# Reading the interface between a minibinder and RecX

A phenylalanine projects from a loop of the regulatory protein RecX from Synergistota, and the second and third helices of an 88-residue minibinder gather around it. Every structure here is a model, and every effect on binding comes from a calculation rather than an experiment.

Target sequence: MWRRPDAPDRPAAGDRAERFDRYLQVLFARGVWTRAQIVRKLTAKGASGDEAEALAGRWQQGGFIDDAAYALLFVDGHPGWGVRRLRDELRRRGVSEAVIGEALEELDEERAALSTAREWLESGVERRKVEDRLLRRGFSPSAVRRALAAFAGDDL

Starting binder: MELSDEELLREGMRAVEEYTEMLKEDPESISLSELIDIMQYLNQLKQEVKERVGGDEEHKKERKSFRKAYISFFPVVLKFFRKKVKKQ

Structure prediction before any mutation:
Amino acid sequence: MWRRPDAPDRPAAGDRAERFDRYLQVLFARGVWTRAQIVRKLTAKGASGDEAEALAGRWQQGGFIDDAAYALLFVDGHPGWGVRRLRDELRRRGVSEAVIGEALEELDEERAALSTAREWLESGVERRKVEDRLLRRGFSPSAVRRALAAFAGDDL
Amino acid sequence: MELSDEELLREGMRAVEEYTEMLKEDPESISLSELIDIMQYLNQLKQEVKERVGGDEEHKKERKSFRKAYISFFPVVLKFFRKKVKKQ
């Protein structure tokens, strides 16, 4: 019959878990993290895979780990990136495709492309060069073309 | 009985704003156990808002405002842990 880890005769396991909990509090002082980032940092500090998943699960259940909140904060913090780059970076950080899709749901990529390119267009940078820069930032070709059409004066 | 959709959104905004202010002004007055209770309550409100009004066009503006406030609470929790870590 399985018992919870806080049973009386497990001092080494209890002491070890307390050290990881203190480390997690240090991590929370430094930033907001995905579940996958937390698991990776715990294993780098010597937690087993099972220990890392259990610890991350407890703190997630407590609300301190939330990949949906992370993704929204990430998108808000990168207004100059297009959907492709945002998705790729969130995926690399371990955010699921469903959560990524939700975070990008209301992003106006055309408006973001326009805002990102404004300084270049107003300074006289060649339109094709601005287009290349936007594509490298992960904006879709259709969003780039529609954003740049606003400066060409043929929206009407 | 139970809160209406409008009352749920209003309660969600009230709670996030109140706890955000509390953590910003006096994080030392909050124990870790109390912060856990706060986080669990806010997470419950977020889930309930998503379930009841997640696609509701009538409340879209209020839902987005709450969602933005909720995610902005996470950086504020850093303040609590910075104080807690420094005391050690």
């Amino acid at each position: 019959m399985w018992r919870r880890p806080d049973a009386p005769d497990r001092p080494a396991a209890g002491d070890r878990a307390e050290r990881f909990d203190r480390y997690l509090q240090v991590l929370f002082a430094r930033g907001v993290w995905t579940r996958a980032q937390i698991v990776r940092k715990l294993t780098a500090k010597g937690a087993s895979g099972d220990e890392a998943e259990a610890l991350a699960g407890r703190w997630q259940q407590g609300g301190f780990i939330d990949d949906a909140a992370y993704a929204l904060l990430f998108v808000d913090g990168h207004p100059g990136w297009g959907v492709r780059r945002l998705r790729d970076e969130l995926r690399r950080r371990g955010v699921s495709e469903a959560v990524i899709g939700e975070a990008l749901e209301e992003l106006d990529e055309e408006r973001a492309a326009l805002s990102t390119a404004r300084e270049w267009l107003e300074s006289g940078v060649e339109r094709r060069k601005v287009e290349d820069r936007l594509l490298r930032r992960g904006f879709s070709p259709s969003a780039v073309r529609r954003a740049l059409a606003a400066f060409a004066g043929d929206d009407l | 009985m139970e809160l209406s959709d409008e009352e749920l959104l209003r309660e969600g905004m009230r709670a996030v704003e109140e706890y955000t202010e509390m953590l910003k002004e006096d994080p030392e007055s909050i124990s870790l156990s109390e912060l856990i209770d706060i986080m669990q309550y806010l997470n419950q409100l977020k889930q309930e808002v998503k379930e009841r009004v997640g696609g509701d066009e009538e409340h879209k503006k209020e839902r987005k405002s709450f969602r933005k406030a909720y995610i902005s609470f996470f950086p504020v929790v850093l303040k609590f842990f910075r104080k807690k870590v420094k005391k050690q």

That phenylalanine is target Phe64. Residues marked "target" belong to RecX, and all others to the binder. Each mutant is compared with the parent sequence, the best design so far.

## The face around target Asp66

Q: Is K64F+F74V predicted to outperform the parent sequence?

A: No, it underperforms badly. In the third helix, position 64 loses its salt bridge to target Glu106, though Lys60 supplies another. Phe74 rests on target Asp66 and Ala69, whereas valine makes no lasting contact, and the binder shifts. The smaller side chain plausibly leaves a gap, but the two mutations share the blame.

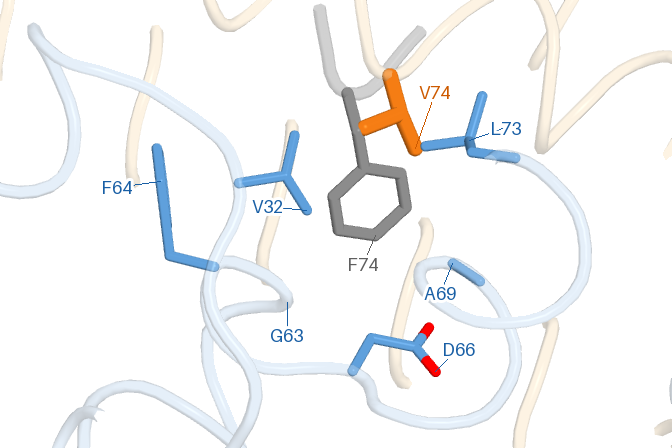
F74V near target Asp66 and Ala69, with the old side chain gray, the new one orange and target residues blue. These views use one predicted model apiece and draw its polar contacts as dashes; the text goes by what most predictions agree on, which may be fewer bonds.

Q: Is the binder improved by L32I+F74M?

A: It appears not; predicted binding worsens sharply. Leucine and isoleucine at second-helix position 32 both merely graze target Gln25. Met74 only brushes the surface that phenylalanine covers, and Val77 loses target Phe64. A flexible chain may be a poor substitute for a flat ring.

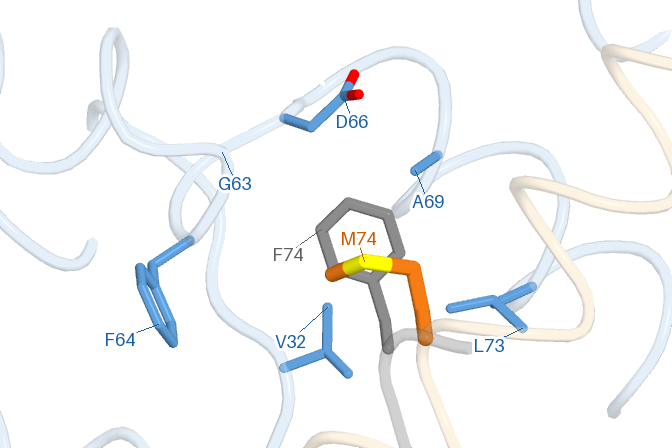
F74M beside target Gly63, Ala69 and Leu73.

Q: Does M39L+R67K hold onto the target as well as before?

A: No, it is predicted to hold far less well. In the parent sequence, second-helix Met39 lies against target Gly63 and Phe64, and third-helix Arg67 against target Leu72. The mutant cannot be placed reliably, so why these conservative changes cost so much is unclear.

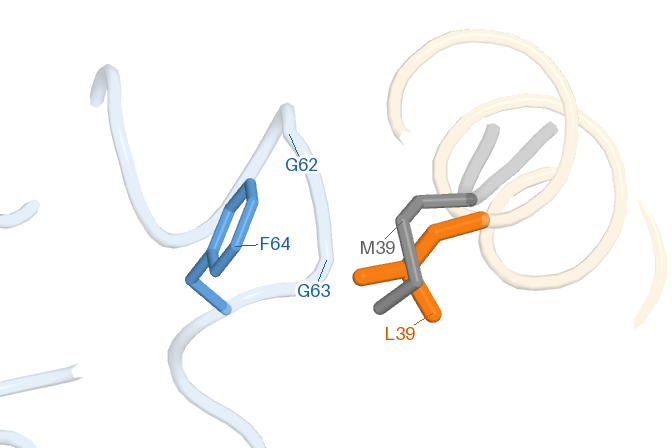
M39L beside target Gly62, Gly63 and Phe64.

Q: Is N43E+R63K likely to gain or lose affinity?

A: It is expected to lose a great deal. Second-helix Asn43 and third-helix Arg63 only skim target Asp66 and Glu106, respectively, and the mutant has no dependable binding geometry. Glutamate might be repelled by the nearby aspartate, but that is conjecture.

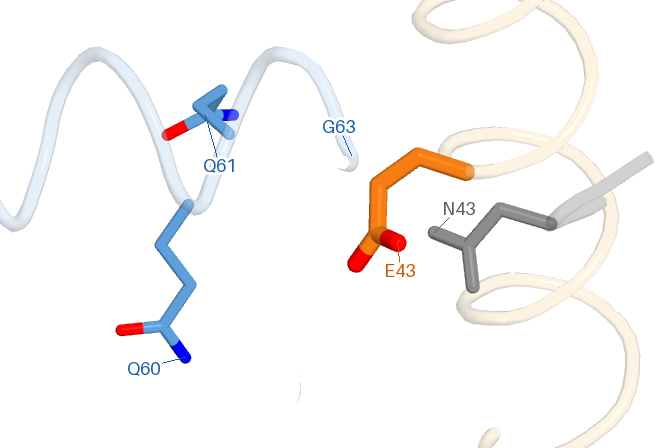
N43E near target Gln60, Gln61 and Gly63.

## The loop at target Gly62 and its surroundings

Q: What happens to affinity when I36Y is introduced?

A: Predicted affinity rises. Ile36, in the second helix, touches target Phe64. Tyrosine keeps that contact, extends over target Gly62 and hydrogen-bonds to the backbone of target Arg58. Glycine leaves the main chain exposed, which probably suits a flat ring with a polar tip. This mutant becomes the parent sequence.

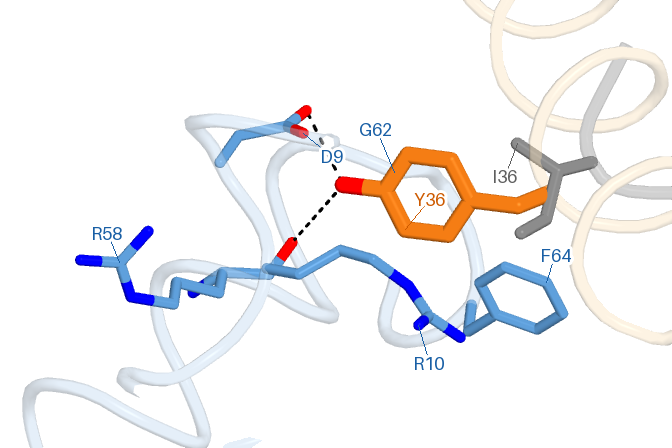
I36Y with target Arg58, Gly62 and Phe64.

Q: Would L32M+F74H bind any differently from the parent sequence?

A: Yes, far more weakly by prediction, with no trustworthy placement. Leu32 offers little contact, but Phe74 now covers target Val32 as well as target Asp66 and Ala69. Histidine is smaller and more polar, which may suit this largely nonpolar patch poorly.

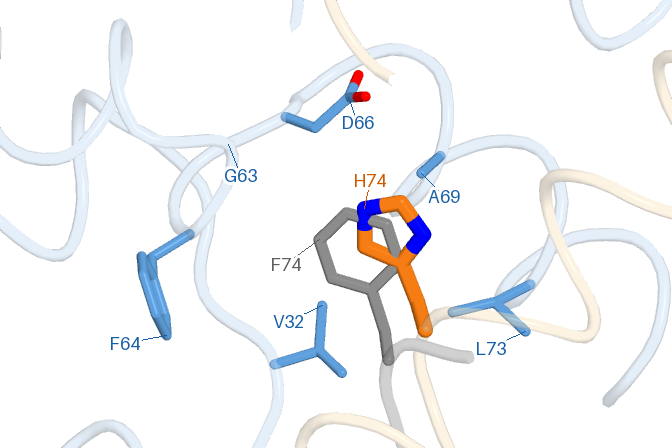
F74H near target Val32, Asp66 and Ala69.

Q: Does L32G+R82A outperform the parent sequence?

A: No, it falls far short in the model. Third-helix Ala82 still touches target Ala29, as arginine does, while Gly32 grazes target Trp2 rather than target Gln25. The binder shifts, drawing Leu35 and Val77 off target Phe64. Glycine may loosen the second helix, though its effect is not isolated.

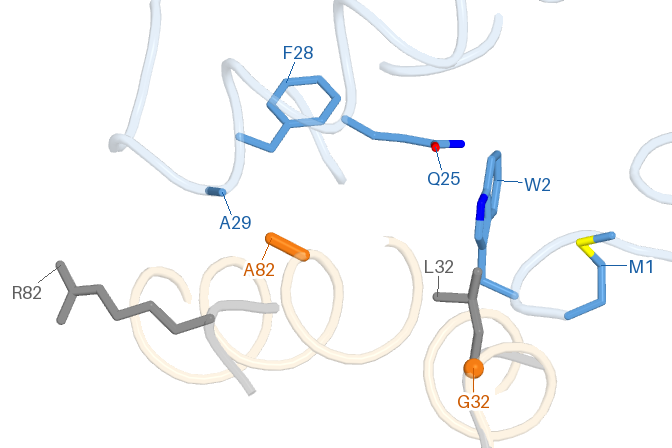
R82A and L32G near target Trp2, Gln25 and Ala29, with the old binder laid onto the new pose.

Q: Does L32I+Q40K improve the binder?

A: It appears so; predicted binding strengthens. Ile32 remains peripheral, brushing target Gln25 and Trp59. Second-helix Gln40 only skims the target loop, whereas Lys40 forms a main-chain hydrogen bond with the backbone of target Gly62, and Tyr36 gains a bond to that backbone too. This suggests closer seating rather than charge pairing. Both mutations are kept, with the credit unresolved.

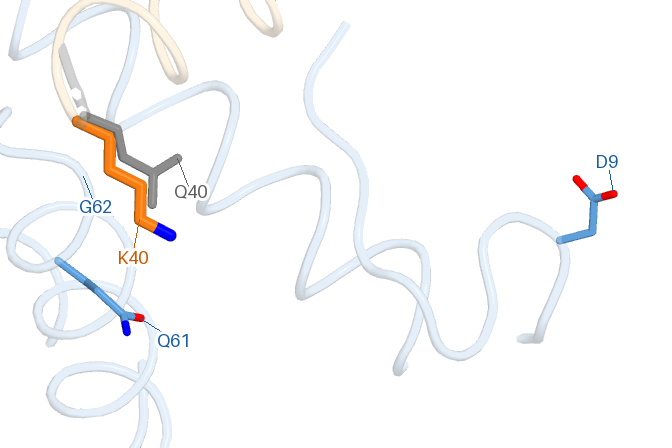
Q40K near target Asp9, Gln61 and Gly62.

## The turn at target Ala29 and the neighboring loop

Q: Does R67M+L78M hold on as well as before?

A: Yes, and it is predicted to hold better. Met67 has less contact with target Leu72 than arginine does. Further along the third helix, Met78 adds target Arg30 to leucine's contacts with target Ala29 and Gly31, perhaps because an unbranched chain follows the turn more closely. Lys68 also gains a salt bridge to target Asp76. Both mutations join the parent sequence.

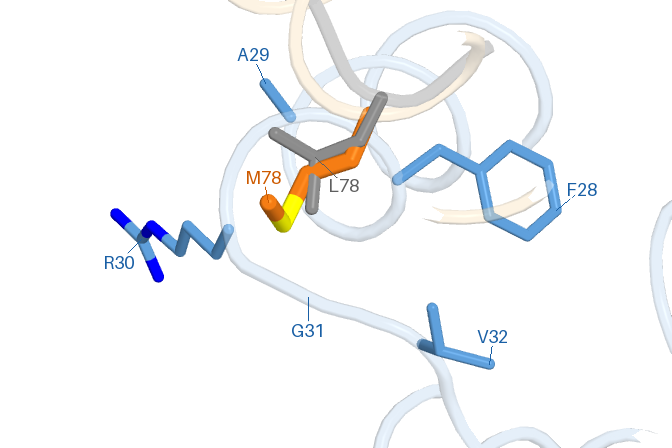
L78M against target Ala29, Arg30 and Gly31.

Q: Should M78Q+F81H gain or lose affinity?

A: A large loss is predicted. Gln78 keeps methionine's contacts and adds a hydrogen bond to the backbone of target Ala29. However, third-helix Phe81 spans target Gln25, Phe28, Ala29 and Phe64, and histidine loses both aromatic partners. Tyr36 also loses its backbone bonds. One new hydrogen bond apparently cannot repay these losses.

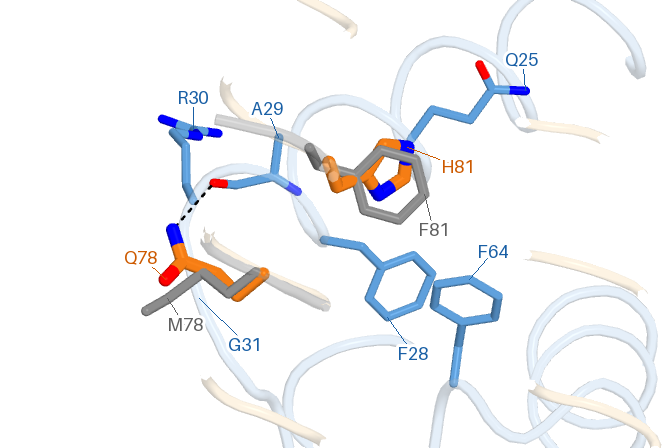
M78Q and F81H near target Phe28, Ala29 and Phe64, with the old binder laid onto the new pose.

Q: How does affinity respond to Y36D+M78L?

A: Predicted affinity falls steeply. Asp36 gives up all of tyrosine's loop contacts and only grazes target Trp2. The binder sits differently, with Leu78 against target Trp2, Phe28, Ala29 and Phe64. Since leucine serves in earlier parent sequences, the short, charged aspartate is the likelier cause.

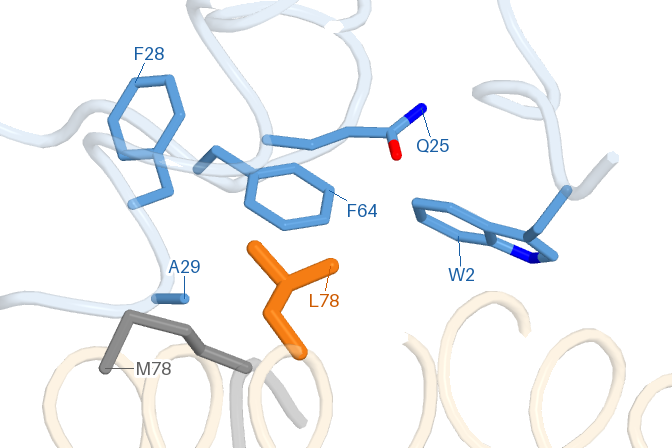
M78L near target Trp2, Phe28 and Phe64, with the old binder laid onto the new pose.

## The polar contacts

Q: Would Y36Q+K46L change how the binder binds?

A: Yes, it is expected to bind much more weakly. Gln36 still touches target Gly62 and Phe64 but lacks tyrosine's hydrogen bonds, and Lys40 leaves the loop. Second-helix Leu46 cannot replace lysine's salt bridge to target Asp66. Either loss could matter.

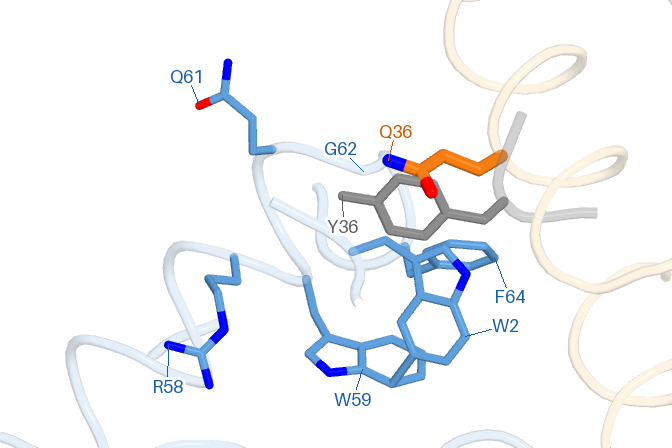
Y36Q near target Arg58, Gly62 and Phe64.

Q: Is Y70F+M78L predicted to beat the parent sequence?

A: No, it does far worse. Removing the hydroxyl of third-helix Tyr70 removes its hydrogen bond to target Asp66, and Leu78 retains only target Gly31 of methionine's partners. The Lys68 salt bridge also disappears. Target Asp66 may need its polar partners, although the reversion at 78 could contribute.

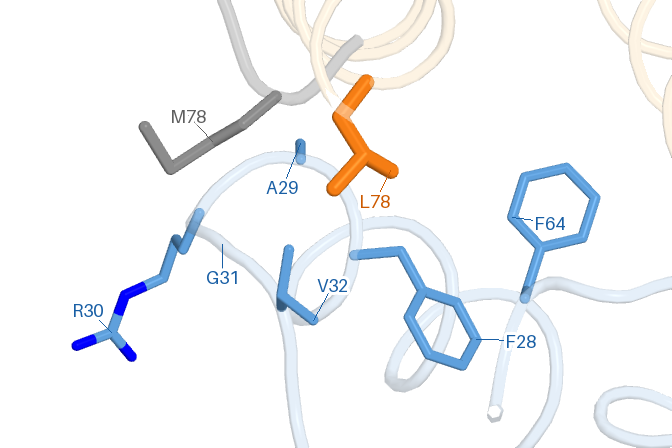
M78L beside target Ala29, Arg30 and Gly31.

Q: Is the binder any better with L23F+K64F?

A: It appears not; computed binding is much worse. First-helix position 23 has no stable target contact with either side chain. The binder's new Phe64 touches target Leu72 and Glu106 without lysine's salt bridge, and the binder adopts another orientation. These contacts do not settle the cause.

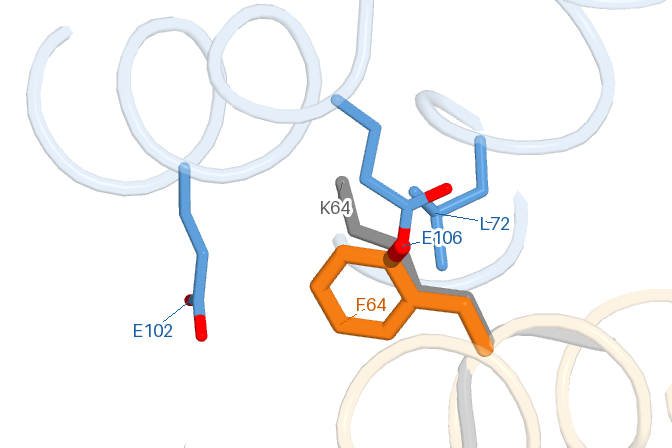
K64F near target Leu72, Glu102 and Glu106, with the old binder laid onto the new pose.

Q: Does F81K+R82I keep its hold on the target?

A: No, the predicted hold is far weaker, and no reliable complex emerges. Lysine puts a charge where Phe81 meets target Phe28 and Phe64, and isoleucine's side chain cannot reproduce Arg82's hydrogen bond to the backbone of target Ala29. Disrupting the aromatic cluster is a plausible explanation.

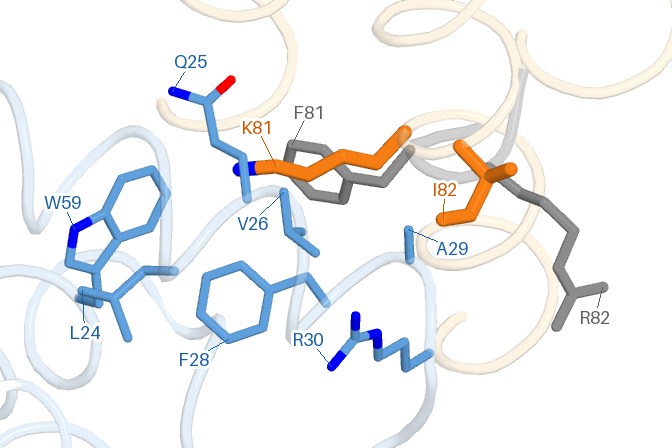
F81K and R82I near target Gln25, Phe28 and Ala29, with the mutant laid onto the earlier design's pose.

Q: Is K64F+R82K likely to gain or lose affinity?

A: Probably neither; predicted affinity holds, and the parent sequence stays. Position 64 leaves target Glu106, but Lys60 takes over the salt bridge. Lys82 rests on target Ala29 without arginine's hydrogen bond. Both original contacts thus look replaceable, which points toward F74V and L23F in the earlier K64F mutants.

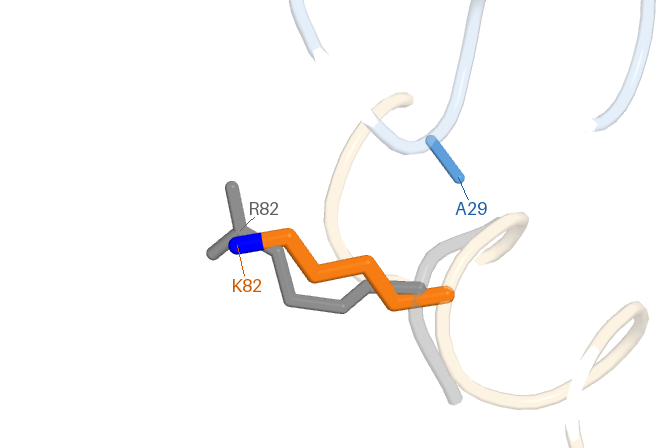
R82K beside target Ala29.

## The whole interface

The best design carries L32I+I36Y+Q40K+R67M+L78M. It is predicted to bind far better than the start, with a confidently modelled interface.

Final binder: MELSDEELLREGMRAVEEYTEMLKEDPESISISELYDIMKYLNQLKQEVKERVGGDEEHKKERKSFMKAYISFFPVVMKFFRKKVKKQ

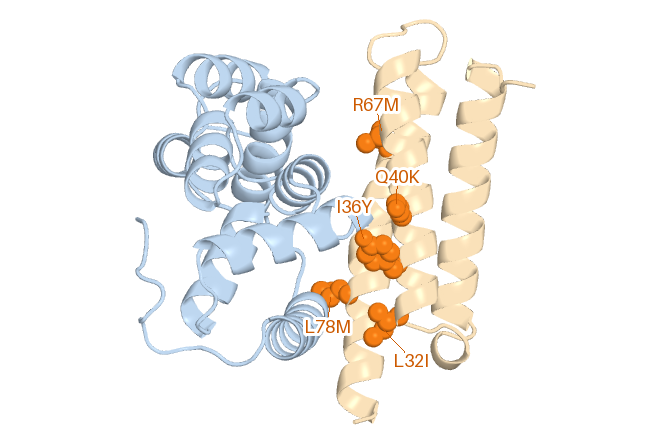
The final complex, with the target pale blue, the binder pale orange and the side chains changed from the start as orange spheres.

The predictions favor nonpolar cover for target Phe64, supplied by Leu35, Tyr36, Met39, Val77 and Phe81. The best-supported choice is tyrosine at 36, whose ring and hydroxyl engage the target backbone from Arg58 to Gly62. Evidence from paired mutations also favors phenylalanine at 74 and 81, methionine at 78 along the target Ala29 turn, and Lys46 and Tyr70 as partners for target Asp66. Ile32, Lys40 and Met67 belong to improved mutants, but their separate contributions are unknown.

The models argue against smaller, more flexible or more polar replacements for the rings at 36, 74 and 81, against glycine at 32 and, tentatively, against an acid near target Asp66. Positions 64 and 82 appear more forgiving, at least when a lysine still reaches target Glu106 and position 82 stays long and basic.